User: The target is a NIPSNAP family protein from an Acidobacteriota bacterium, possibly just one domain of it: MVLLKISYHLRAHHVAEYDRVFAERTLPLIREHGFRFWGIWRTIVGDAQEYLELWEFDSIVDFDESWKRLMADPRLKSIFEITGPMVENENLSLFEPSLPGETVISMRRE

The starting binder is a 120-residue nanobody: DVQLVESGGGLVQPGGSLRLSCAASGDISRIHRLGWYRQAPGKQRELVATILGGDRLAYADSVKGRFTISRDNAKNTVYLQMNSLRPEDTAVYYCNAQKLALYGGSPDYWGQGTLVTVSS

Co-folded model of the target and the binder:
């Protein structure tokens, strides 16, 4: 199991519009490419306007294949023309379970 | 912001061996794919071998069992050990690194290439 973490900051005054575009366009498109959604969160205490997205894959190979398909989809570029100006300071990381037996079962209830 | 320098190419007879090296420097954080491509004259660039993030290895079918990719993290260097070389392995070999980025489209970085010629 591989977890993709995506974090970024949203420029002020875009929250409602950003969340709407994400829910209506971005999320369905990314799911079409085999990404399993864990959630999207916004800070309430900490670095202001920070967003966190978590996505699950079966393996690093599955991630690599799904990522290639997503990056080649022209619909993603069209969405990013809208949302790209709203977002800054992106940071992406891939994680594997540090404690495999303790992690995987709890997240499948989503 | 990532520099890749290949070395180890040359002329070798069929059945011979070569070891390619690729030294990575600069801002090497968030590289999720690091490996080797090759391009023969008049052909498209093709994957040879790569290391995905968590040390998962992938090889082109044409090189499985003959080529081995490995990494020395202390030196930020990836190696391609090429054994049982054939004339069809003749190509310019390129080191490639891809960073994990969303709005930047996962930028690719390429070395300048090193020529491998397999001929009697």
């Amino acid at each position: 199991m591989v977890l993709l973490k995506i974090s970024y900051h949203l420029r002020a005054h875009h929250v409602a519009e950003y969340d709407r575009v994400f829910a209506e366009r971005t999320l369905p498109l990314i799911r079409e490419h085999g990404f399993r959604f864990w959630g999207i969160w916004r800070t309430i205490v900490g670095d202001a306007q920070e967003y966190l997205e978590l996505w699950e894959f079966d393996s690093i190979v599955d991630f690599d294949e799904s990522w290639k398909r997503l990056m080649a989809d022209p619909r993603l570029k069209s969405i990013f023309e809208i949302t790209g100006p709203m977002v800054e300071n992106e940071n992406l990381s891939l994680f594997e379970p540090s404690l495999p037996g303790e992690t995987v079962i709890s997240m499948r209830r989503e | 912001d990532v520099q890749l320098v290949e070395s180890g190419g040359g002329l070798v007879q069929p059945g011979g061996s070569l070891r390619l090296s690729c030294a990575a420097s600069g801002d090497i954080s968030r590289i999720h794919r690091l490996g080797w491509y090759r391009q023969a004259p008049g052909k498209q660039r093709e994957l040879v071998a790569t290391i995905l993030g968590g040390d998962r290895l992938a090889y082109a079918d044409s090189v499985k069992g003959r080529f081995t990719i490995s990494r020395d993290n202390a030196k930020n260097t990836v190696y391609l050990q090429m054994n049982s070389l054939r004339p069809e392995d003749t190509a310019v070999y390129y080191c490639n690194a891809q960073k994990l980025a969303l709005y930047g489209g996962s930028p690719d970085y390429w070395g300048q290439g090193t020529l491998v010629t397999v001929s009697s």

Where does it sit?

Advisor: It is modelled against target helices carrying I60, F63, D64, W67 and F80, strands carrying I6, N91 and L92, and a loop carrying E90. Numbering is sequential along each chain, not an antibody scheme. Every structure and outcome here is computed rather than measured. Mutations are always in the nanobody, and each design is compared with the reference, the best so far.

User: Take L52S in CDR2 with L100F, G105M and S106F in CDR3. L52 rests on target I60, V61 and D64, and L100 on F63, W67 and L92 through L94. S106 hydrogen-bonds to W67, while G105 has no stable contact. Do these mutations strengthen binding?

Advisor: No, predicted binding gets far weaker, and no reliable pose emerges. Losing a hydrophobic contact while crowding CDR3 could be responsible, but the four effects cannot be separated.

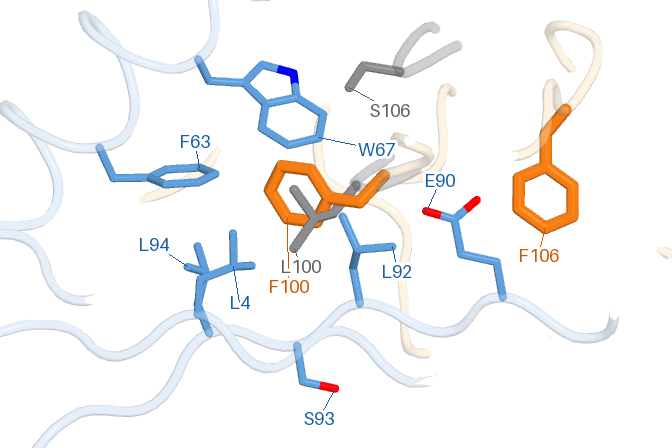
L100F and S106F near target F63, W67 and L92, with old side chains gray, new ones orange and target residues blue. Here and below, any dashes link polar atoms that lie close in one sampled model; the text follows the consensus of the predictions, so the two can differ.

User: Consider R30K in CDR1 with K99R, A101L and G104S in CDR3. R30 hydrogen-bonds to target N91, K99 has no lasting partner, and A101 and G104 graze E90, with A101 also near W67 and L92. Which way does affinity shift?

Advisor: Upward; predicted affinity rises greatly, and this becomes the reference. The pose shifts. K30 keeps the N91 bond, R99 hydrogen-bonds to N91 and the E90 backbone, L101 lies against E90, and S104 hydrogen-bonds to it. Binder H32 also gains a bond to the target's L92 backbone. This polar network plausibly anchors the loops, though no single mutation can claim the credit.

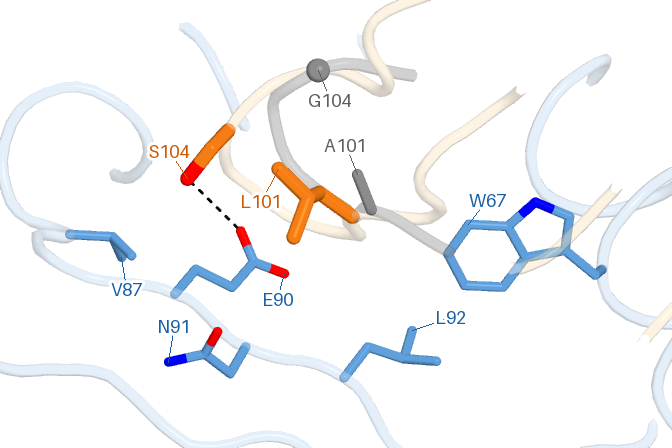
A101L and G104S beside target E90, N91 and L92.

User: G54, in CDR2, makes no regular contact with the target. Is G54T positive, negative or null for affinity?

Advisor: Null, most likely. Threonine finds no partner either, so the position seems to lie outside the interface.

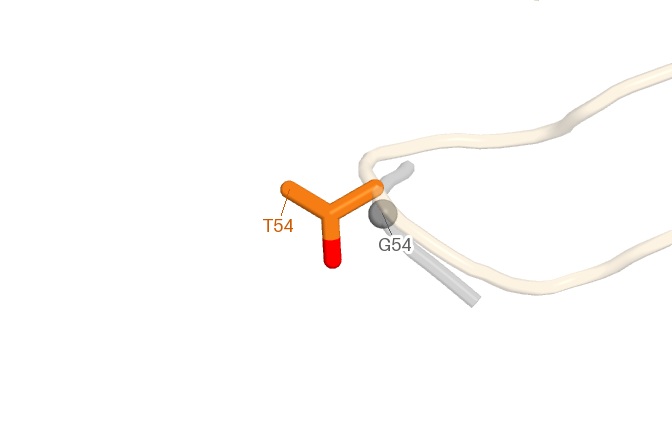
G54T, with no target residue near enough to draw.

User: S106 now only brushes target W67. Up, down or flat: binding after S106D?

Advisor: Down sharply, in the prediction. Aspartate makes no stable contact, and binder H32 loses its hold on target L92. A negative charge may sit poorly beside the nonpolar W67 and M71.

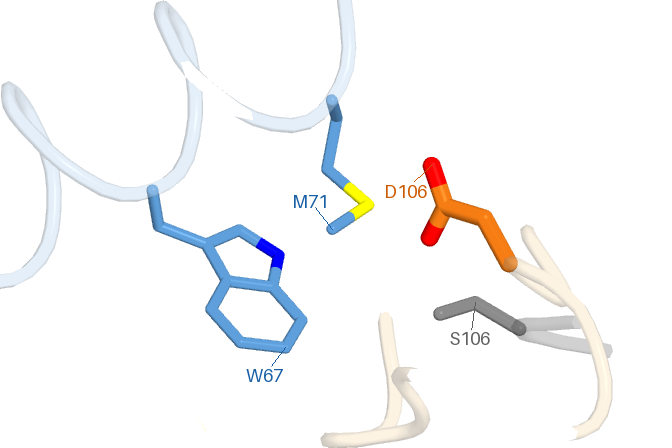
S106D near target W67 and M71.

User: Another design combines L52H, R56K, L101N and Y103H. L52 touches target I60, F63 and D64; R56 lies along I60 and V61 and forms a salt bridge with D64. L101 meets E90, and Y103 nestles among Y8, F80 and V87, hydrogen-bonding to E53 and E90. My colleague thinks this binds more poorly than the reference. True?

Advisor: Yes, predicted binding is much poorer, with no dependable pose. Two leucines become polar at once, which may cost packing, but the blame cannot be assigned.

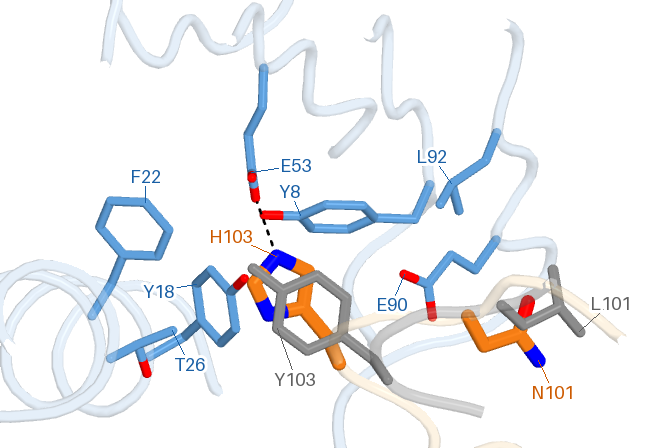
Y103H and L101N with target Y8, Y18, E53 and E90.

User: What about R33I, L101A, L102M and P107L? R33, in CDR1, pairs with target D64 but sits near the like-charged K68. L101 contacts E90, L102 tucks against I6, W67 and F80, and P107 has no partner. Gain, loss or neutral?

Advisor: Neutral, as computed, so the reference stays. I33 gives up the salt bridge, A101 makes only glancing contacts, and L107 stays free. Flexible M102 reaches further, to target I30 and L70. The pose shifts, bringing binder Y37 onto D64 and K68 while K30 and H32 lose their bonds. Gains and losses may cancel.

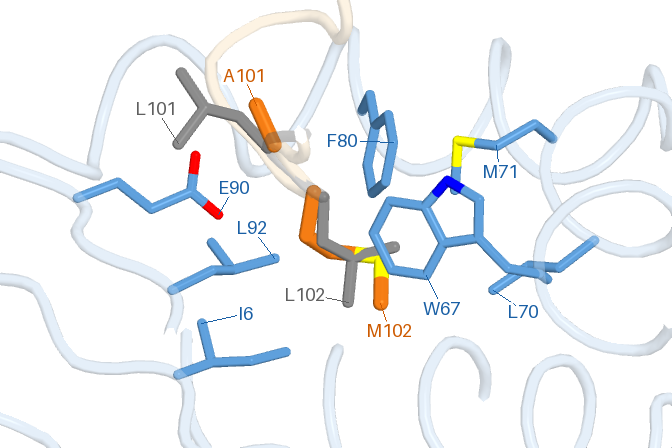
L102M and L101A among target I6, W67, L70, F80 and E90.

User: Take K30Y, R56K, L100F and L102Q. K30 bonds to target N91, R56 pairs with D64, L100 rests on F63 and W67, and L102 on I6, W67 and F80. Does this set tighten the nanobody's hold?

Advisor: No, it is expected to be far weaker, and the complex cannot be modelled with confidence. Putting glutamine's polar amide into a hydrophobic pocket is one suspect among four.

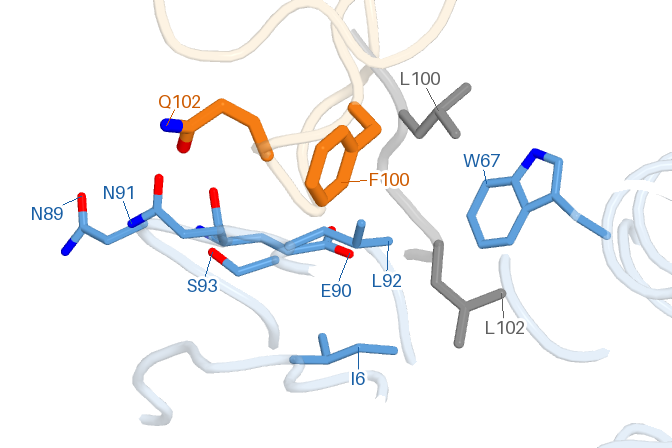
L102Q and L100F laid onto the reference pose, near target I6, W67, E90 and L92.

User: Q98, in CDR3, has no consistent target contact. In which direction does Q98L move affinity?

Advisor: Downward; predicted affinity drops steeply. Leucine just grazes target D64 and W67, while binder H32 lets go of L92 and binder L52 of F63. The contacts at 98 do not explain this; glutamine may support the loop's shape.

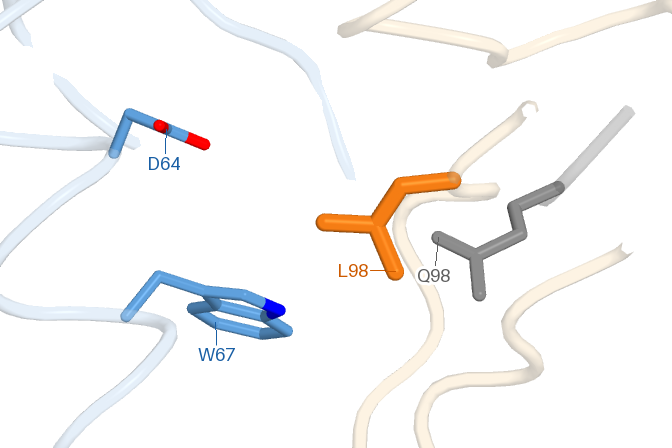
Q98L near target D64 and W67.

User: H32, in CDR1, lies against target L92 and hydrogen-bonds to its backbone. How would you rate H32Q?

Advisor: Negative, most likely. Glutamine keeps the hydrogen bond but not the packing, and binder K30 loses target N91. The flat histidine ring seems to supply a fit that the bond alone cannot.

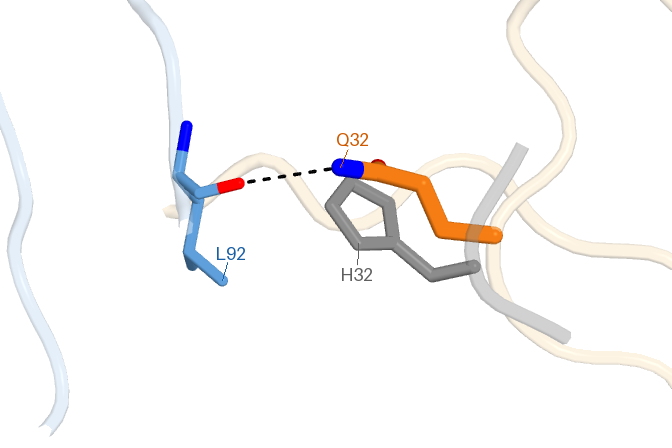
H32Q beside target L92.

User: Y103 contacts target Y8, F80 and V87 and hydrogen-bonds to E53 and E90. With Y103H alone, is binding up, down or flat?

Advisor: Flat, by prediction, leaving the reference in place. Histidine loses F80 but keeps the other contacts and both bonds, so a smaller polar ring apparently suffices. This mutation alone therefore does not explain the earlier drop with L52H, R56K and L101N.

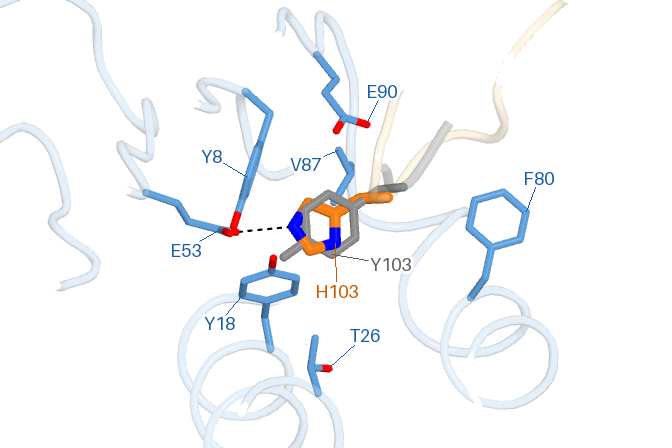
Y103H among target Y8, E53, F80, V87 and E90.

User: Consider L52S, D55A, R56K and S104I. L52 and R56 cover the target helix around I60 and D64, D55 skims I60, and S104 hydrogen-bonds to E90. Is my colleague right that this design binds more poorly?

Advisor: Yes, far more poorly in the prediction, and no trustworthy pose appears. Serine offers less hydrophobic surface than leucine, and isoleucine has no hydroxyl for E90, so two parts of the interface may weaken together.

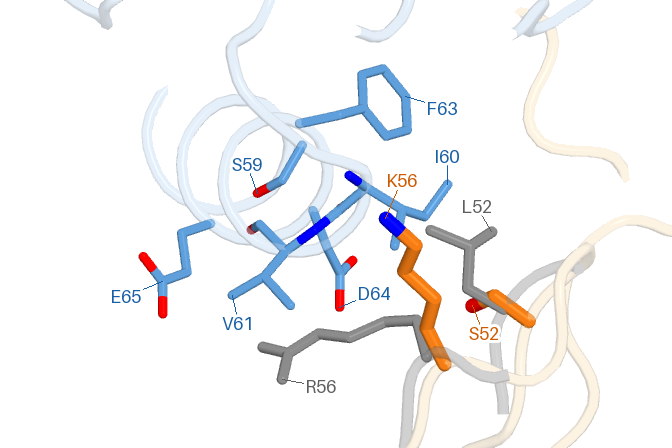
R56K and L52S laid onto the reference pose, beside target I60, V61, F63 and D64.

User: How would you label R56T, R99Y, L100E and L102Y together? R56 pairs with target D64, R99 bonds to E90 and N91, and the two leucines flank W67.

Advisor: A large predicted loss. T56 drops the salt bridge, Y99 has no stable partner, and Y102 occupies the leucine's pocket, adding target I30. E100 puts a charge against F63, W67 and L92. Burying that carboxylate and losing both arginines' bonds probably all contribute.

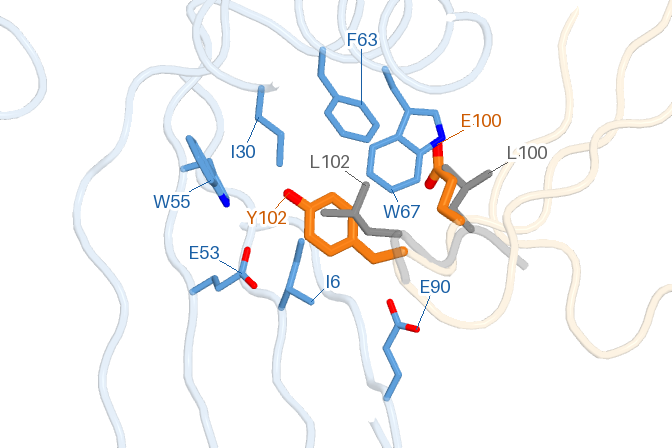
L102Y and L100E among target I6, I30, F63 and W67.

User: Take H32N, R33I, G54T and L101G. H32 holds target L92, R33 pairs with D64, G54 is free, and L101 rests on E90. Do they strengthen binding?

Advisor: No, modelled binding gets weaker. The pose shifts, N32 and T54 have no lasting contacts, I33 merely brushes target F63, and G101 grazes E90 and its surroundings. Three useful contacts fade together, which may account for the decline.

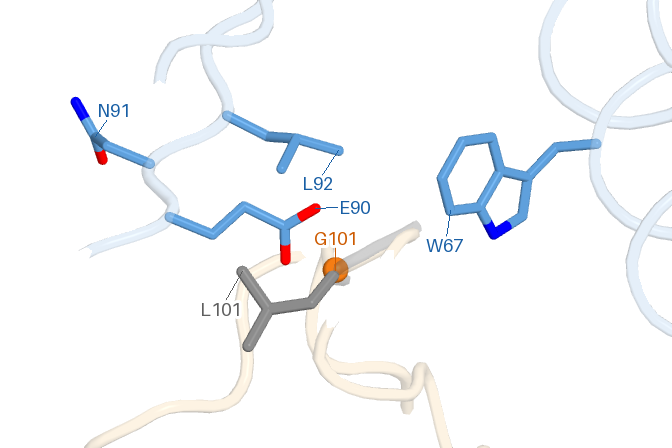
L101G near target W67, E90, N91 and L92.

User: P107, late in CDR3, has no stable target contact. Which way does P107L alone shift affinity?

Advisor: Upward; affinity likely rises, and this becomes the reference. Leucine has no steady partner either, so contacts do not explain it. Removing proline's backbone constraint may let CDR3 settle better. In the earlier combination, the other mutations may have masked this benefit.

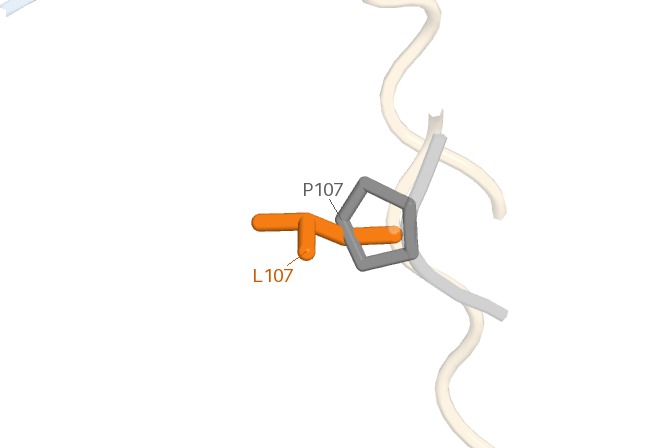
P107L, with no target residue close enough to show.

User: L102 sits against target I6, W67 and F80, its backbone bonded to E90. Is L102Y alone positive, negative or null?

Advisor: Negative, most likely. Tyrosine keeps those contacts and adds target I30, L70 and M71, yet touching more does not mean fitting better. A rigid ring with a polar tip may strain this hydrophobic pocket.

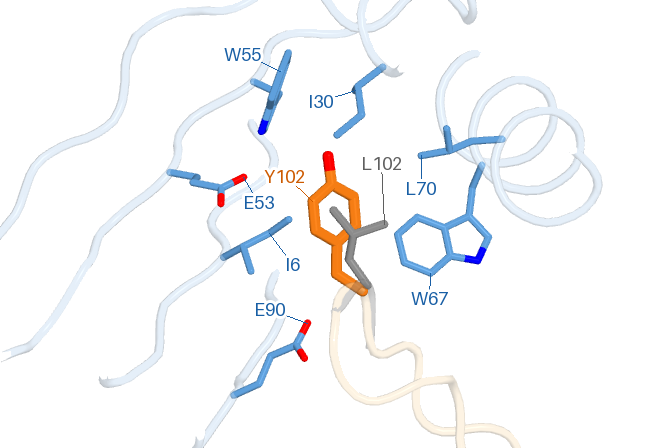
L102Y among target I6, I30, W67 and L70.

User: Consider R99N, L100Y, L101Y and S106D. R99 bonds to target E90 and N91, L100 rests on F63, W67 and L92, L101 meets E90, and S106 skims W67. Up, down or flat?

Advisor: Far down, as computed. Both tyrosines keep the leucines' contacts, Y100 adds a hydrogen bond to target D64, and D106 adds one to W67. But the pose shifts, and N99, K30 and H32 all lack the bonds to the target's E90–L92 stretch, which seems to outweigh those additions. S106D is also unfavorable alone.

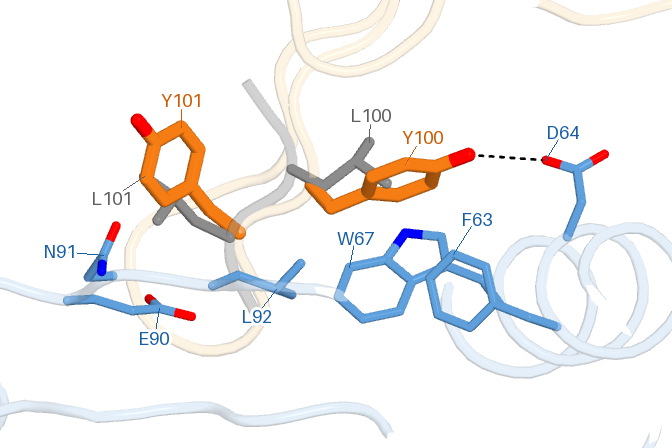
L100Y and L101Y near target F63, D64, W67 and E90.

User: Take D55N, R56Y, L101F and Y103R. D55 skims target I60, R56 pairs with D64, L101 contacts E90, and Y103 lies among I6, Y8, F80 and V87, bonded to E53. My colleague expects poorer binding. Is that so?

Advisor: Yes, the prediction agrees. R103 gains a salt bridge with target E53 and hydrogen bonds to Y8 and Y18, and F101 still meets E90. However, N55 drifts free, Y56 cannot form the D64 salt bridge, and binder S104 loses its bonds to E90. Those losses may exceed the gains.

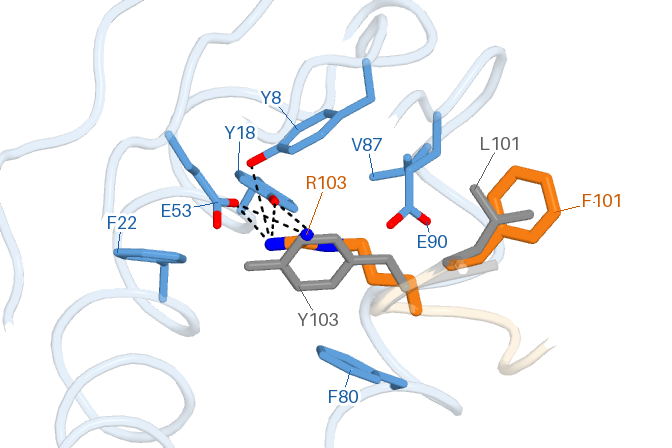
Y103R and L101F among target Y8, Y18, E53 and E90.

User: Which design is best overall?

Advisor: The one carrying R30K, K99R, A101L, G104S and P107L, predicted to bind far better than the start, with a confidently modelled interface: DVQLVESGGGLVQPGGSLRLSCAASGDISKIHRLGWYRQAPGKQRELVATILGGDRLAYADSVKGRFTISRDNAKNTVYLQMNSLRPEDTAVYYCNAQRLLLYSGSLDYWGQGTLVTVSS

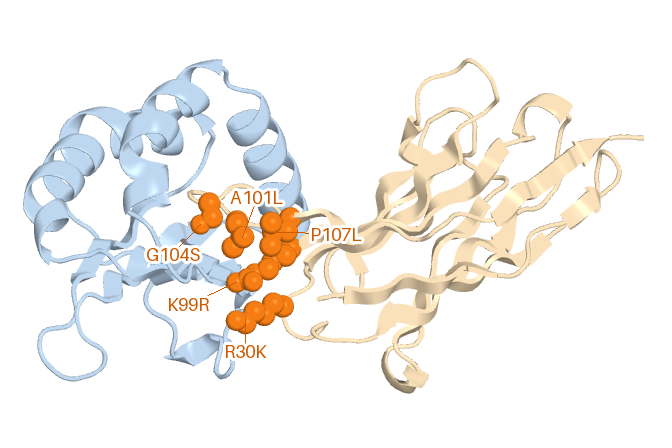
The whole final complex, with the target pale blue, the binder pale orange and the side chains that differ from the start as orange spheres.

User: What does this target want from a binder?

Advisor: The predictions favor hydrogen bonds along the target's E90–L92 stretch, supplied by binder K30, H32, R99 and S104, with L101 against E90. Beside that, they favor leucines at 100 and 102 on the hydrophobic surface around target W67, and a polar ring, tyrosine or histidine, at 103 to reach E53. On the helix carrying I60 and D64, the best design keeps L52 for packing and R33 and R56 for salt bridges, though these positions are changed only in combinations.

Away from direct contact, the predictions prefer leucine to proline at 107 and glutamine to leucine at 98. They argue against aspartate at 106, tyrosine at 102 and glutamine at 32, and, less certainly, against polar replacements at 52, 100 and 102.